Q: What surface of the target does this binder cover?

A: The target is an Fe2OG dioxygenase domain-containing protein from Planctomycetaceae. The binder, an antibody Fv, covers a tyrosine-rich helix, the loop after it and part of a second helix. Every structure and binding effect here is computed, not measured.

Q: These are the starting sequences.

Target: MIVEIENEILLIEHFLSVEECTNYINYSEYLGFNRADVDFYGVRKQIDQLRTNERAEIESQQIADSLWEKLNKAPLPVIDQNEAVGLSPLIRFYRYSGAQKFNMHRDGRKRHQGLESRFTMLIYLNTVNQGSETVFRKNEIKIQPQTGRCLLFAHKLWHSGTPVTGTETKYVLRTDVFYSK

Binder: VH: DVQLQESGPSLVKPSQTLSLTCSVTGDSDFLAFWSWIRKFPGNRLEYMGFVQQILPPGYNPSLKSRISITRDTSKNQYYLDLNSVTTEDTATYYCANIINDYWGQGTLVTVSA VL: DIVLTQSPATLSVTPGNSVSLSCRASQSIGRNAHWYQQKSHESPRLLIKYANMLDSGIPSRFSGSGSGTDFTLSINSVETEDFGMYFCQQFYKGSFTFGGGTKLEIK

Predicted complex (target, then binder):
Amino acid sequence: MIVEIENEILLIEHFLSVEECTNYINYSEYLGFNRADVDFYGVRKQIDQLRTNERAEIESQQIADSLWEKLNKAPLPVIDQNEAVGLSPLIRFYRYSGAQKFNMHRDGRKRHQGLESRFTMLIYLNTVNQGSETVFRKNEIKIQPQTGRCLLFAHKLWHSGTPVTGTETKYVLRTDVFYSK
Amino acid sequence: DVQLQESGPSLVKPSQTLSLTCSVTGDSDFLAFWSWIRKFPGNRLEYMGFVQQILPPGYNPSLKSRISITRDTSKNQYYLDLNSVTTEDTATYYCANIINDYWGQGTLVTVSA
Amino acid sequence: DIVLTQSPATLSVTPGNSVSLSCRASQSIGRNAHWYQQKSHESPRLLIKYANMLDSGIPSRFSGSGSGTDFTLSINSVETEDFGMYFCQQFYKGSFTFGGGTKLEIK
């Protein structure tokens, strides 16, 4: 079920059903999207040279627990003898349309109640047929958005979200995987 | 598959409370927006509101003072209560999960003395 | 609240001809416009989601376009089964409304 396609890059196909993905898309539009910012040395700000996609977010332990229950059925990487123990309740939705993008970057760690995240979890909520891949610098690995596909990768990996080149809109759910100490 | 079925009275007197039930069968999604929509005699549709597991219920502002939408997960049902009805509330009432395109058949409710 | 204004209110067409139906939002809703069909004695049916995404099982003669405040539903070569009501709908930032509808009828 879970497949390691490269060191510290893992895929799960059909992690969410089409209906679940549709519900998350609607949920994110209900929450509302705004131009996304970045964490720049501990300060959140909008940087157009780095990121032009849009973000909606909610803090929900219920969503985190629901996603964790599904994820924890698969063998997850052990890092420095620490095990994955849960997902961040900070649930972020990203929307890409037109030429919107997120240029090459690394993700930051999240800290919550003594836990620290080590992996990014992305769930593609819809299929995009033209452009909008997640592209890793290492070996130029490209992940095409497909409905319900989950992508897990170490925060330290350089990656980008390329522009949508057609008329479609890309929706992605992001959270982070917490590890024990 | 998900199926929805409205039930409740077909005739309600003015000033009373209109109470309807939607019975849901099939797999439920905890994020779904379980909605009530009504169609007036002139074929105009009005979104009334929703109930959802995580978020508080959301209501059409024009109905906010008299509407309540609630859910009983143990029965897989959700409910519409519309207080102080008038003849202008005569409509066909639908329960729905709109974006996933699941709709009940609709139930005509007439408000008449 | 976000008002959706549909035009025309009624559109008479001979089968085989093509038509366009308009929906205008009172403020920008991005691509958050959806189109429903409702035939006599039936529940509404989703045709187009998020402005231009044809729903599964909907004939390709239907298409949608627009963004911001102006949206269009197009039907190429109208068939007799297409007559009925057409509604645009939005669900954006805590607001959910339907347009007033366009009745598509045989000329």

How are their residues named?

A: H: marks the binder's heavy chain and L: its light chain, while target residues have no prefix. Numbering runs sequentially along each chain, not by an antibody scheme. The first helix includes Y24, Y27 and Y30, the second Q62, I63 and S66. Each mutant is made from and compared with the reference, the best design so far.

Q: After H:I54F, does predicted binding go down?

A: Yes, it goes down. In CDR-H2, phenylalanine rests against Q62 and I63 as isoleucine does, but H:F30 loses its contact with I63. The larger ring may disturb the packing around that shared partner.

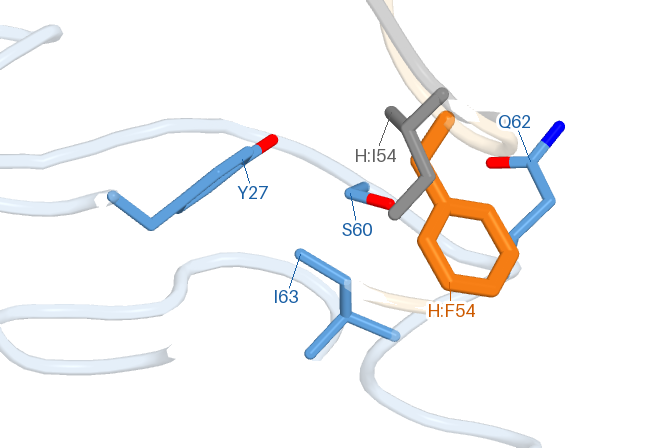
H:I54F near Y27, Q62 and I63, with the old side chain gray, the new one orange and target residues blue. Dashes in these pictures mark polar contacts in a single prediction; the text follows the consensus of the predictions, so the two can differ.

Q: Is the mutant with H:F33Y and L:N52A a better binder than the reference?

A: No, it is predicted to be far poorer. H:F33 in CDR-H1 lies against Y27 and Y30, which tyrosine only grazes. H:L31 also loses Y27 and I63, and L:G94 its backbone hydrogen bond to Y30, although H:Y102 gains a bond to E19. Position L:52 makes no steady contact either way, so the added hydroxyl is the likelier cause, though it is not isolated.

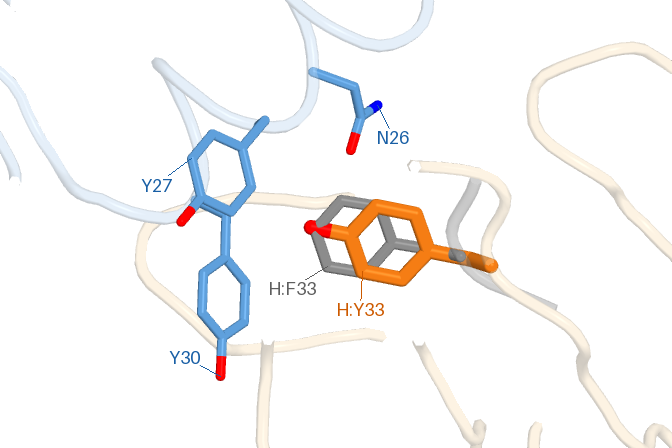
H:F33Y with N26, Y27 and Y30.

Q: Is it true that H:F33G with H:N97S binds more poorly than the reference?

A: Yes, far more poorly in the prediction. Glycine removes the ring that meets Y27 and Y30, while H:N97 in CDR-H3 has no steady contact to lose. The mutant cannot be placed reliably on the target, so its contacts are unknown.

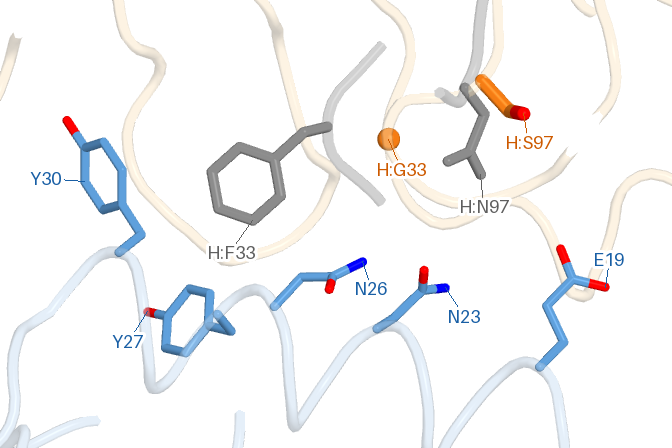
H:F33G and H:N97S, laid onto the reference's pose, with N23, N26, Y27 and Y30.

Q: Does H:Q52F lower binding?

A: No, predicted binding stays level. Glutamine at this CDR-H2 position only brushes Y27, whereas phenylalanine settles against it, and L:K93 gains a hydrogen bond to N34. However, H:F30, H:L31 and H:I54 all lose I63. Gains and losses may cancel, and the change is not kept.

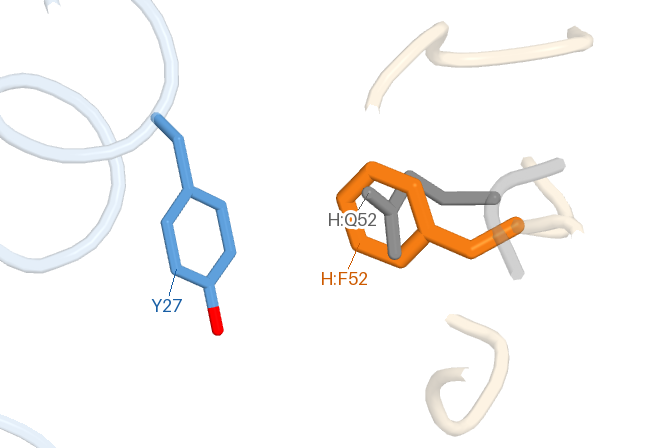
H:Q52F beside Y27.

Q: Does L:Y50P make a better binder?

A: No, the two are computed to be on par, so the reference stands. This CDR-L2 tyrosine touches I25 and E29 and hydrogen-bonds to N26, while proline scarcely reaches N26. The contacts do not explain why that loss is tolerated.

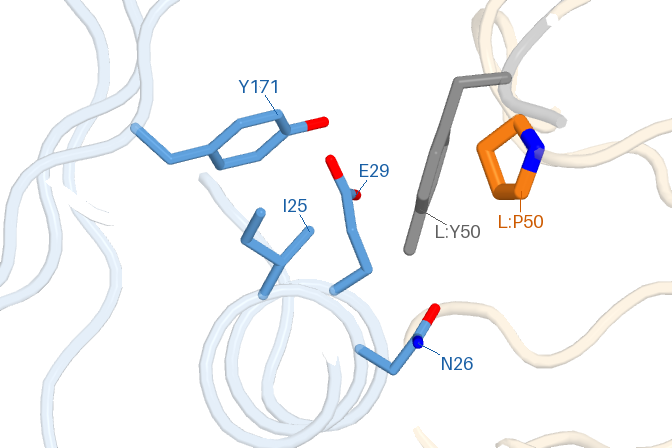
L:Y50P with I25, N26, E29 and Y171.

Q: Would H:D29N with H:F30Y bind more poorly than the reference?

A: No, it is predicted to bind more strongly, and it becomes the reference. Both changes lie in CDR-H1. Asparagine keeps the aspartate's hydrogen bond to N23 without putting a negative charge beside E20. Tyrosine keeps the ring against I63 and S66 and adds hydrogen bonds to Y24 and S66. Less repulsion, the new bonds or both could account for the gain.

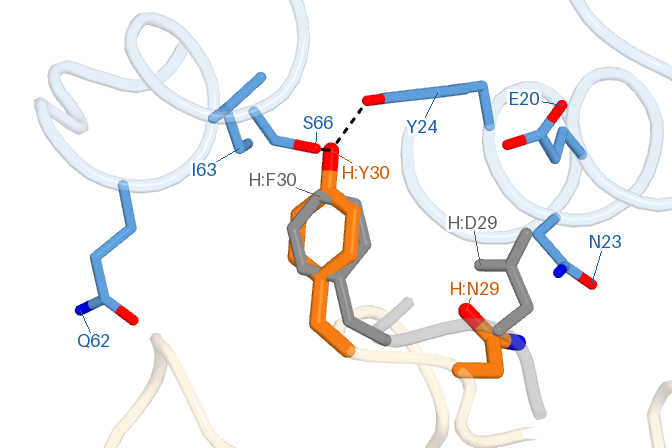
H:D29N and H:F30Y with E20, N23, Y24, I63 and S66.

Q: After H:Y30N, does binding fall?

A: Yes, modelled binding falls steeply. Asparagine holds no steady contact, giving up the tyrosine's bonds to Y24 and S66 and its packing against I63 and S66. It can form hydrogen bonds, but is probably too short to bridge the two helices.

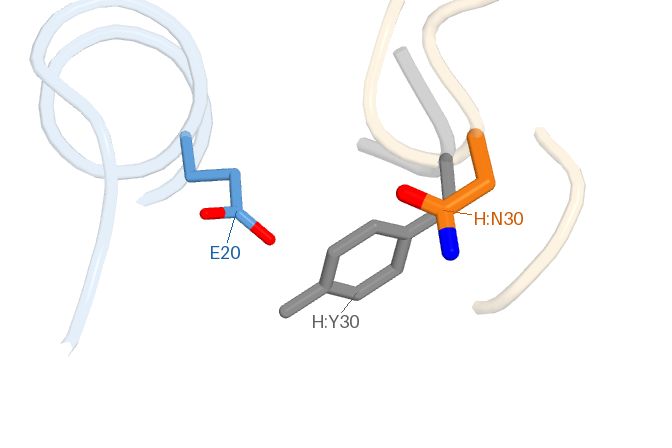
H:Y30N with E20, the reference binder laid onto the new pose.

Q: Is the H:I54Q version better than the reference?

A: No, it is expected to be poorer. Isoleucine sits against Q62 and I63, whereas glutamine only skims them and S60. Taken with the phenylalanine result, this suggests that the site prefers a compact hydrophobic side chain.

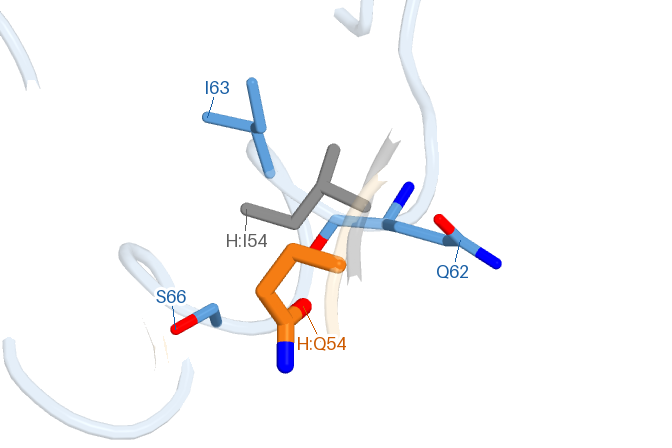
H:I54Q with Q62, I63 and S66, the reference binder laid onto the new pose.

Q: Is it true that L:Y50V weakens binding?

A: Yes, by a large predicted margin. Valine loses the hydrogen bond to N26 and only grazes E29 and Y171, while H:Q52 comes away from Y27. Since proline is tolerated here in the starting design, losing tyrosine cannot be the whole explanation. The particular replacement or the altered heavy chain may matter.

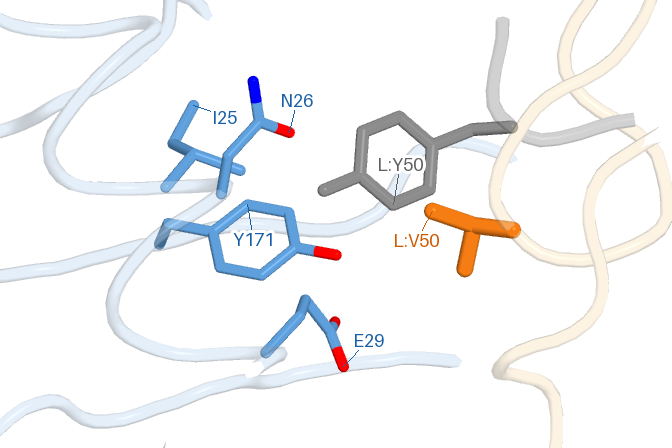
L:Y50V with I25, N26, E29 and Y171.

Q: With H:Q52L and H:Q53H, does binding go down?

A: Yes, computed binding drops sharply. In the reference, H:Q52 lies against Y27 and H:Q53 hydrogen-bonds to Q62, but neither replacement keeps a steady contact. H:Y30 also loses its bond to Y24, and H:L31 loses N23 and Y27. The disturbance seems to spread into CDR-H1, though neither change can be singled out.

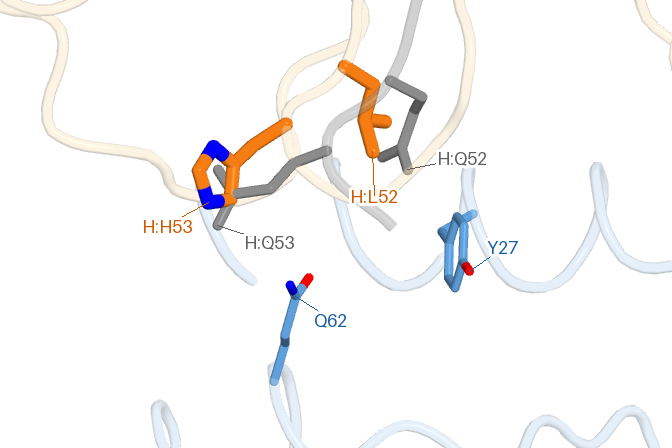
H:Q52L and H:Q53H with Y27 and Q62.

Q: Do H:F33I and L:S95I together give a better binder?

A: No, a far poorer one is predicted. Isoleucine at H:33 loses Y27 and Y30, and isoleucine at L:95, in CDR-L3, loses the serine's faint touch on Y30. The backbone bond from L:K93 to E29 also goes. A branched side chain may be no substitute for the flat ring, but either change could contribute.

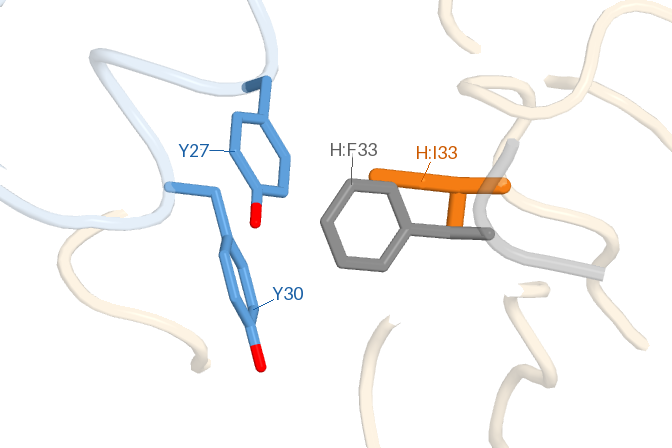
H:F33I with Y27 and Y30.

Q: Does the mutant with L:Y50A and L:F91L bind more poorly?

A: Yes, its predicted binding is weaker. Alanine gives up N26 and E29, although L:N32 picks up E29. Leucine in CDR-L3 retains the phenylalanine's contacts with N26 and Y30. Further off, H:Y30 and H:L31 lose I63, and H:L31 loses Y27 too. The effects of the two changes cannot be separated.

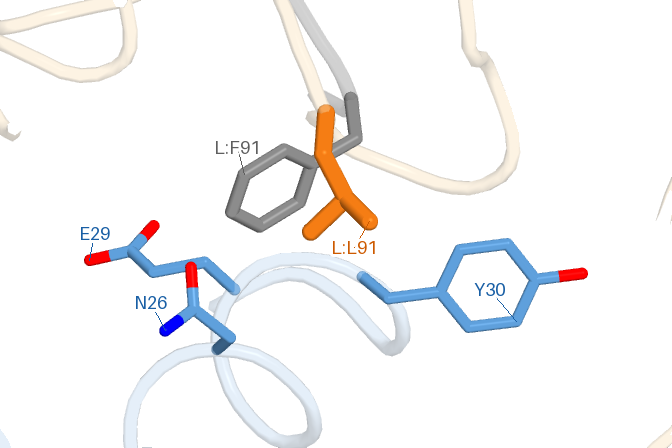
L:F91L with N26, E29 and Y30.

Q: After L:G94K, does binding decline?

A: No, predicted binding rises, and this mutant becomes the reference. Lysine in CDR-L3 preserves the glycine's backbone hydrogen bond to Y30 and adds packing against Y30 and L31. No salt bridge appears, so the benefit plausibly comes from its long hydrocarbon stem covering the end of the helix.

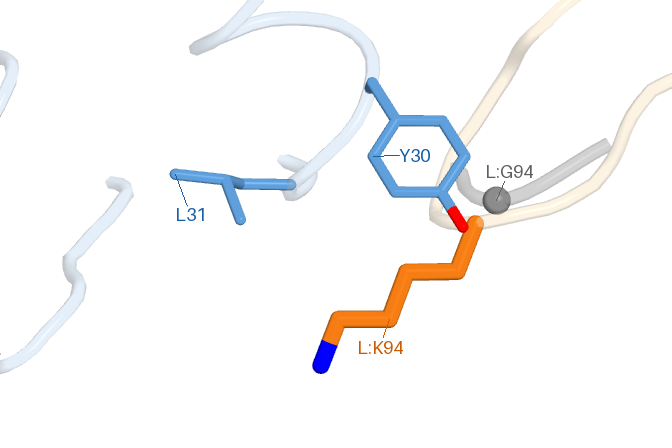
L:G94K with Y30 and L31.

Q: Is the L:S95G version a better binder than this reference?

A: No, it is modelled as far poorer. Serine and glycine both merely brush Y30. Elsewhere, L:Y50 loses E29 and L:K93 loses its bond to N34, while L:R31 and L:N32 gain bonds to T169 and E29, respectively. Direct contacts do not explain the drop, but glycine may make the loop too flexible.

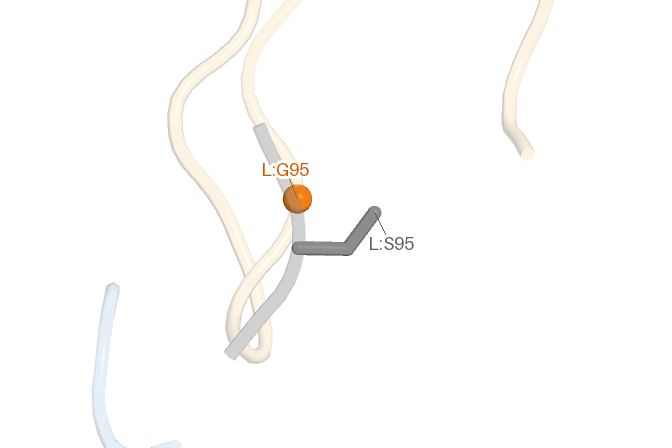
L:S95G, with no target residue near enough to be drawn.

Q: Is it true that H:N29H with L:K94M binds more weakly?

A: Yes, much more weakly by prediction. Histidine keeps the asparagine's contact with N23 and adds E20 and Y24, but H:L31 loses N23 and H:Q52 loses Y27. Methionine keeps the backbone bond and packing with Y30 but lets go of L31. Crowding by histidine or the loss of lysine's fit could be responsible.

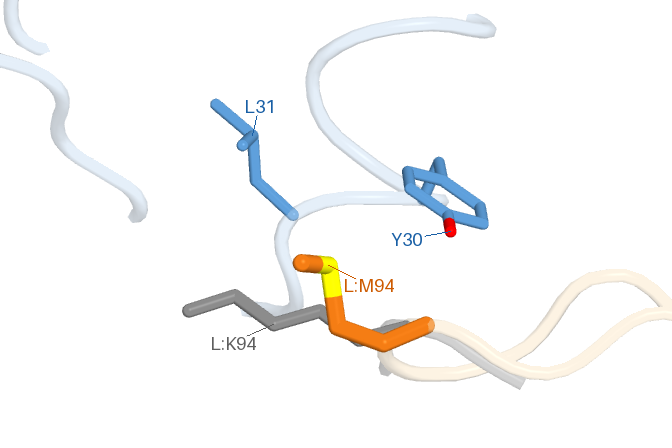
L:K94M with Y30 and L31.

Q: Do L:Y50L and L:S95I together reduce binding?

A: Yes, expected binding drops a long way. Leucine touches I25 in place of the tyrosine's N26 and E29, and isoleucine loses the serine's slight contact with Y30. H:Q52, H:L55 and L:K93 also lose contacts, which new ones from L:N32 and L:K49 apparently fail to offset. Neither change is isolated.

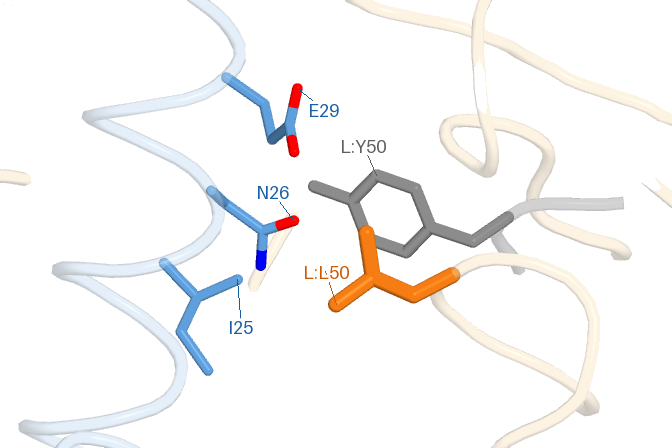
L:Y50L with I25, N26 and E29.

Q: Is the mutant with H:L31P and H:F50I better than the reference?

A: No, it is predicted to bind far more poorly. H:L31 spans N23, Y24, Y27 and I63, whereas proline reaches only N23 and Y24. Isoleucine in CDR-H2 hardly meets Y30, against which H:F50 rests. H:Y30 also loses Y24 and I63, perhaps because proline reshapes CDR-H1, though both changes remove packing.

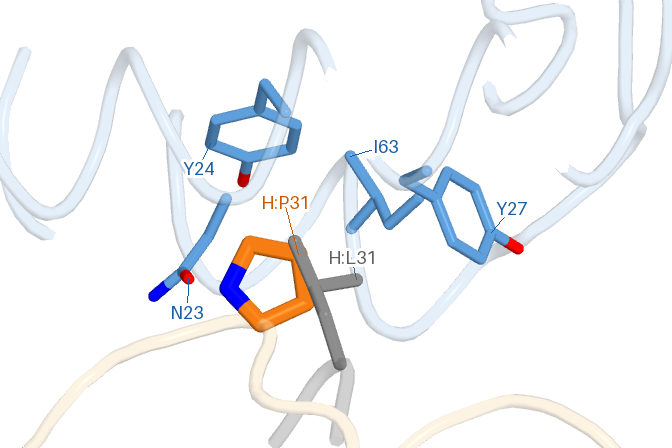
H:L31P with N23, Y24, Y27 and I63.

Q: Which design is best overall?

A: The one carrying H:D29N, H:F30Y and L:G94K. It is predicted to bind far better than the starting design, and its interface is modelled with confidence.

Its sequence: VH: DVQLQESGPSLVKPSQTLSLTCSVTGDSNYLAFWSWIRKFPGNRLEYMGFVQQILPPGYNPSLKSRISITRDTSKNQYYLDLNSVTTEDTATYYCANIINDYWGQGTLVTVSA VL: DIVLTQSPATLSVTPGNSVSLSCRASQSIGRNAHWYQQKSHESPRLLIKYANMLDSGIPSRFSGSGSGTDFTLSINSVETEDFGMYFCQQFYKKSFTFGGGTKLEIK

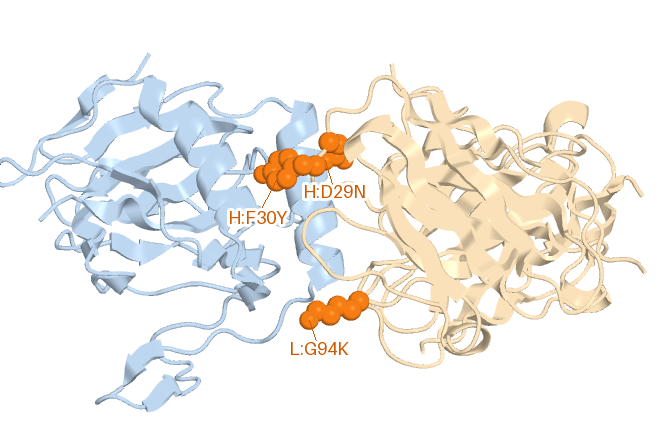
The final complex, target pale blue and binder pale orange, with H:D29N, H:F30Y and L:G94K as orange spheres.

Q: What does this target want from a binder?

A: The predictions favor aromatic and hydrophobic cover for Y27 and Y30, supplied by H:L31, H:F33, H:F50, H:L55, L:F91 and L:F96. Toward the second helix, they favor compact isoleucine at H:54 and a tyrosine at H:30 that both packs and hydrogen-bonds, paired with neutral asparagine at H:29 near the acidic E20. At the end of the first helix, they favor backbone hydrogen bonds from L:93 and L:94, with lysine at L:94 lying against Y30 and L31.

They also support keeping the glutamines at H:52 and H:53, serine at L:95 and tyrosine at L:50, although phenylalanine at H:52 and proline at L:50 are each neutral in the starting design. They argue against a short side chain at H:30, a bulky or polar one at H:54, valine at L:50 and glycine at L:95. Every mutant that replaces H:F33 also fares far worse, though always alongside a second change. An extra contact at one position appears to be worth little if it costs the surrounding loops their hold on Y27 or I63.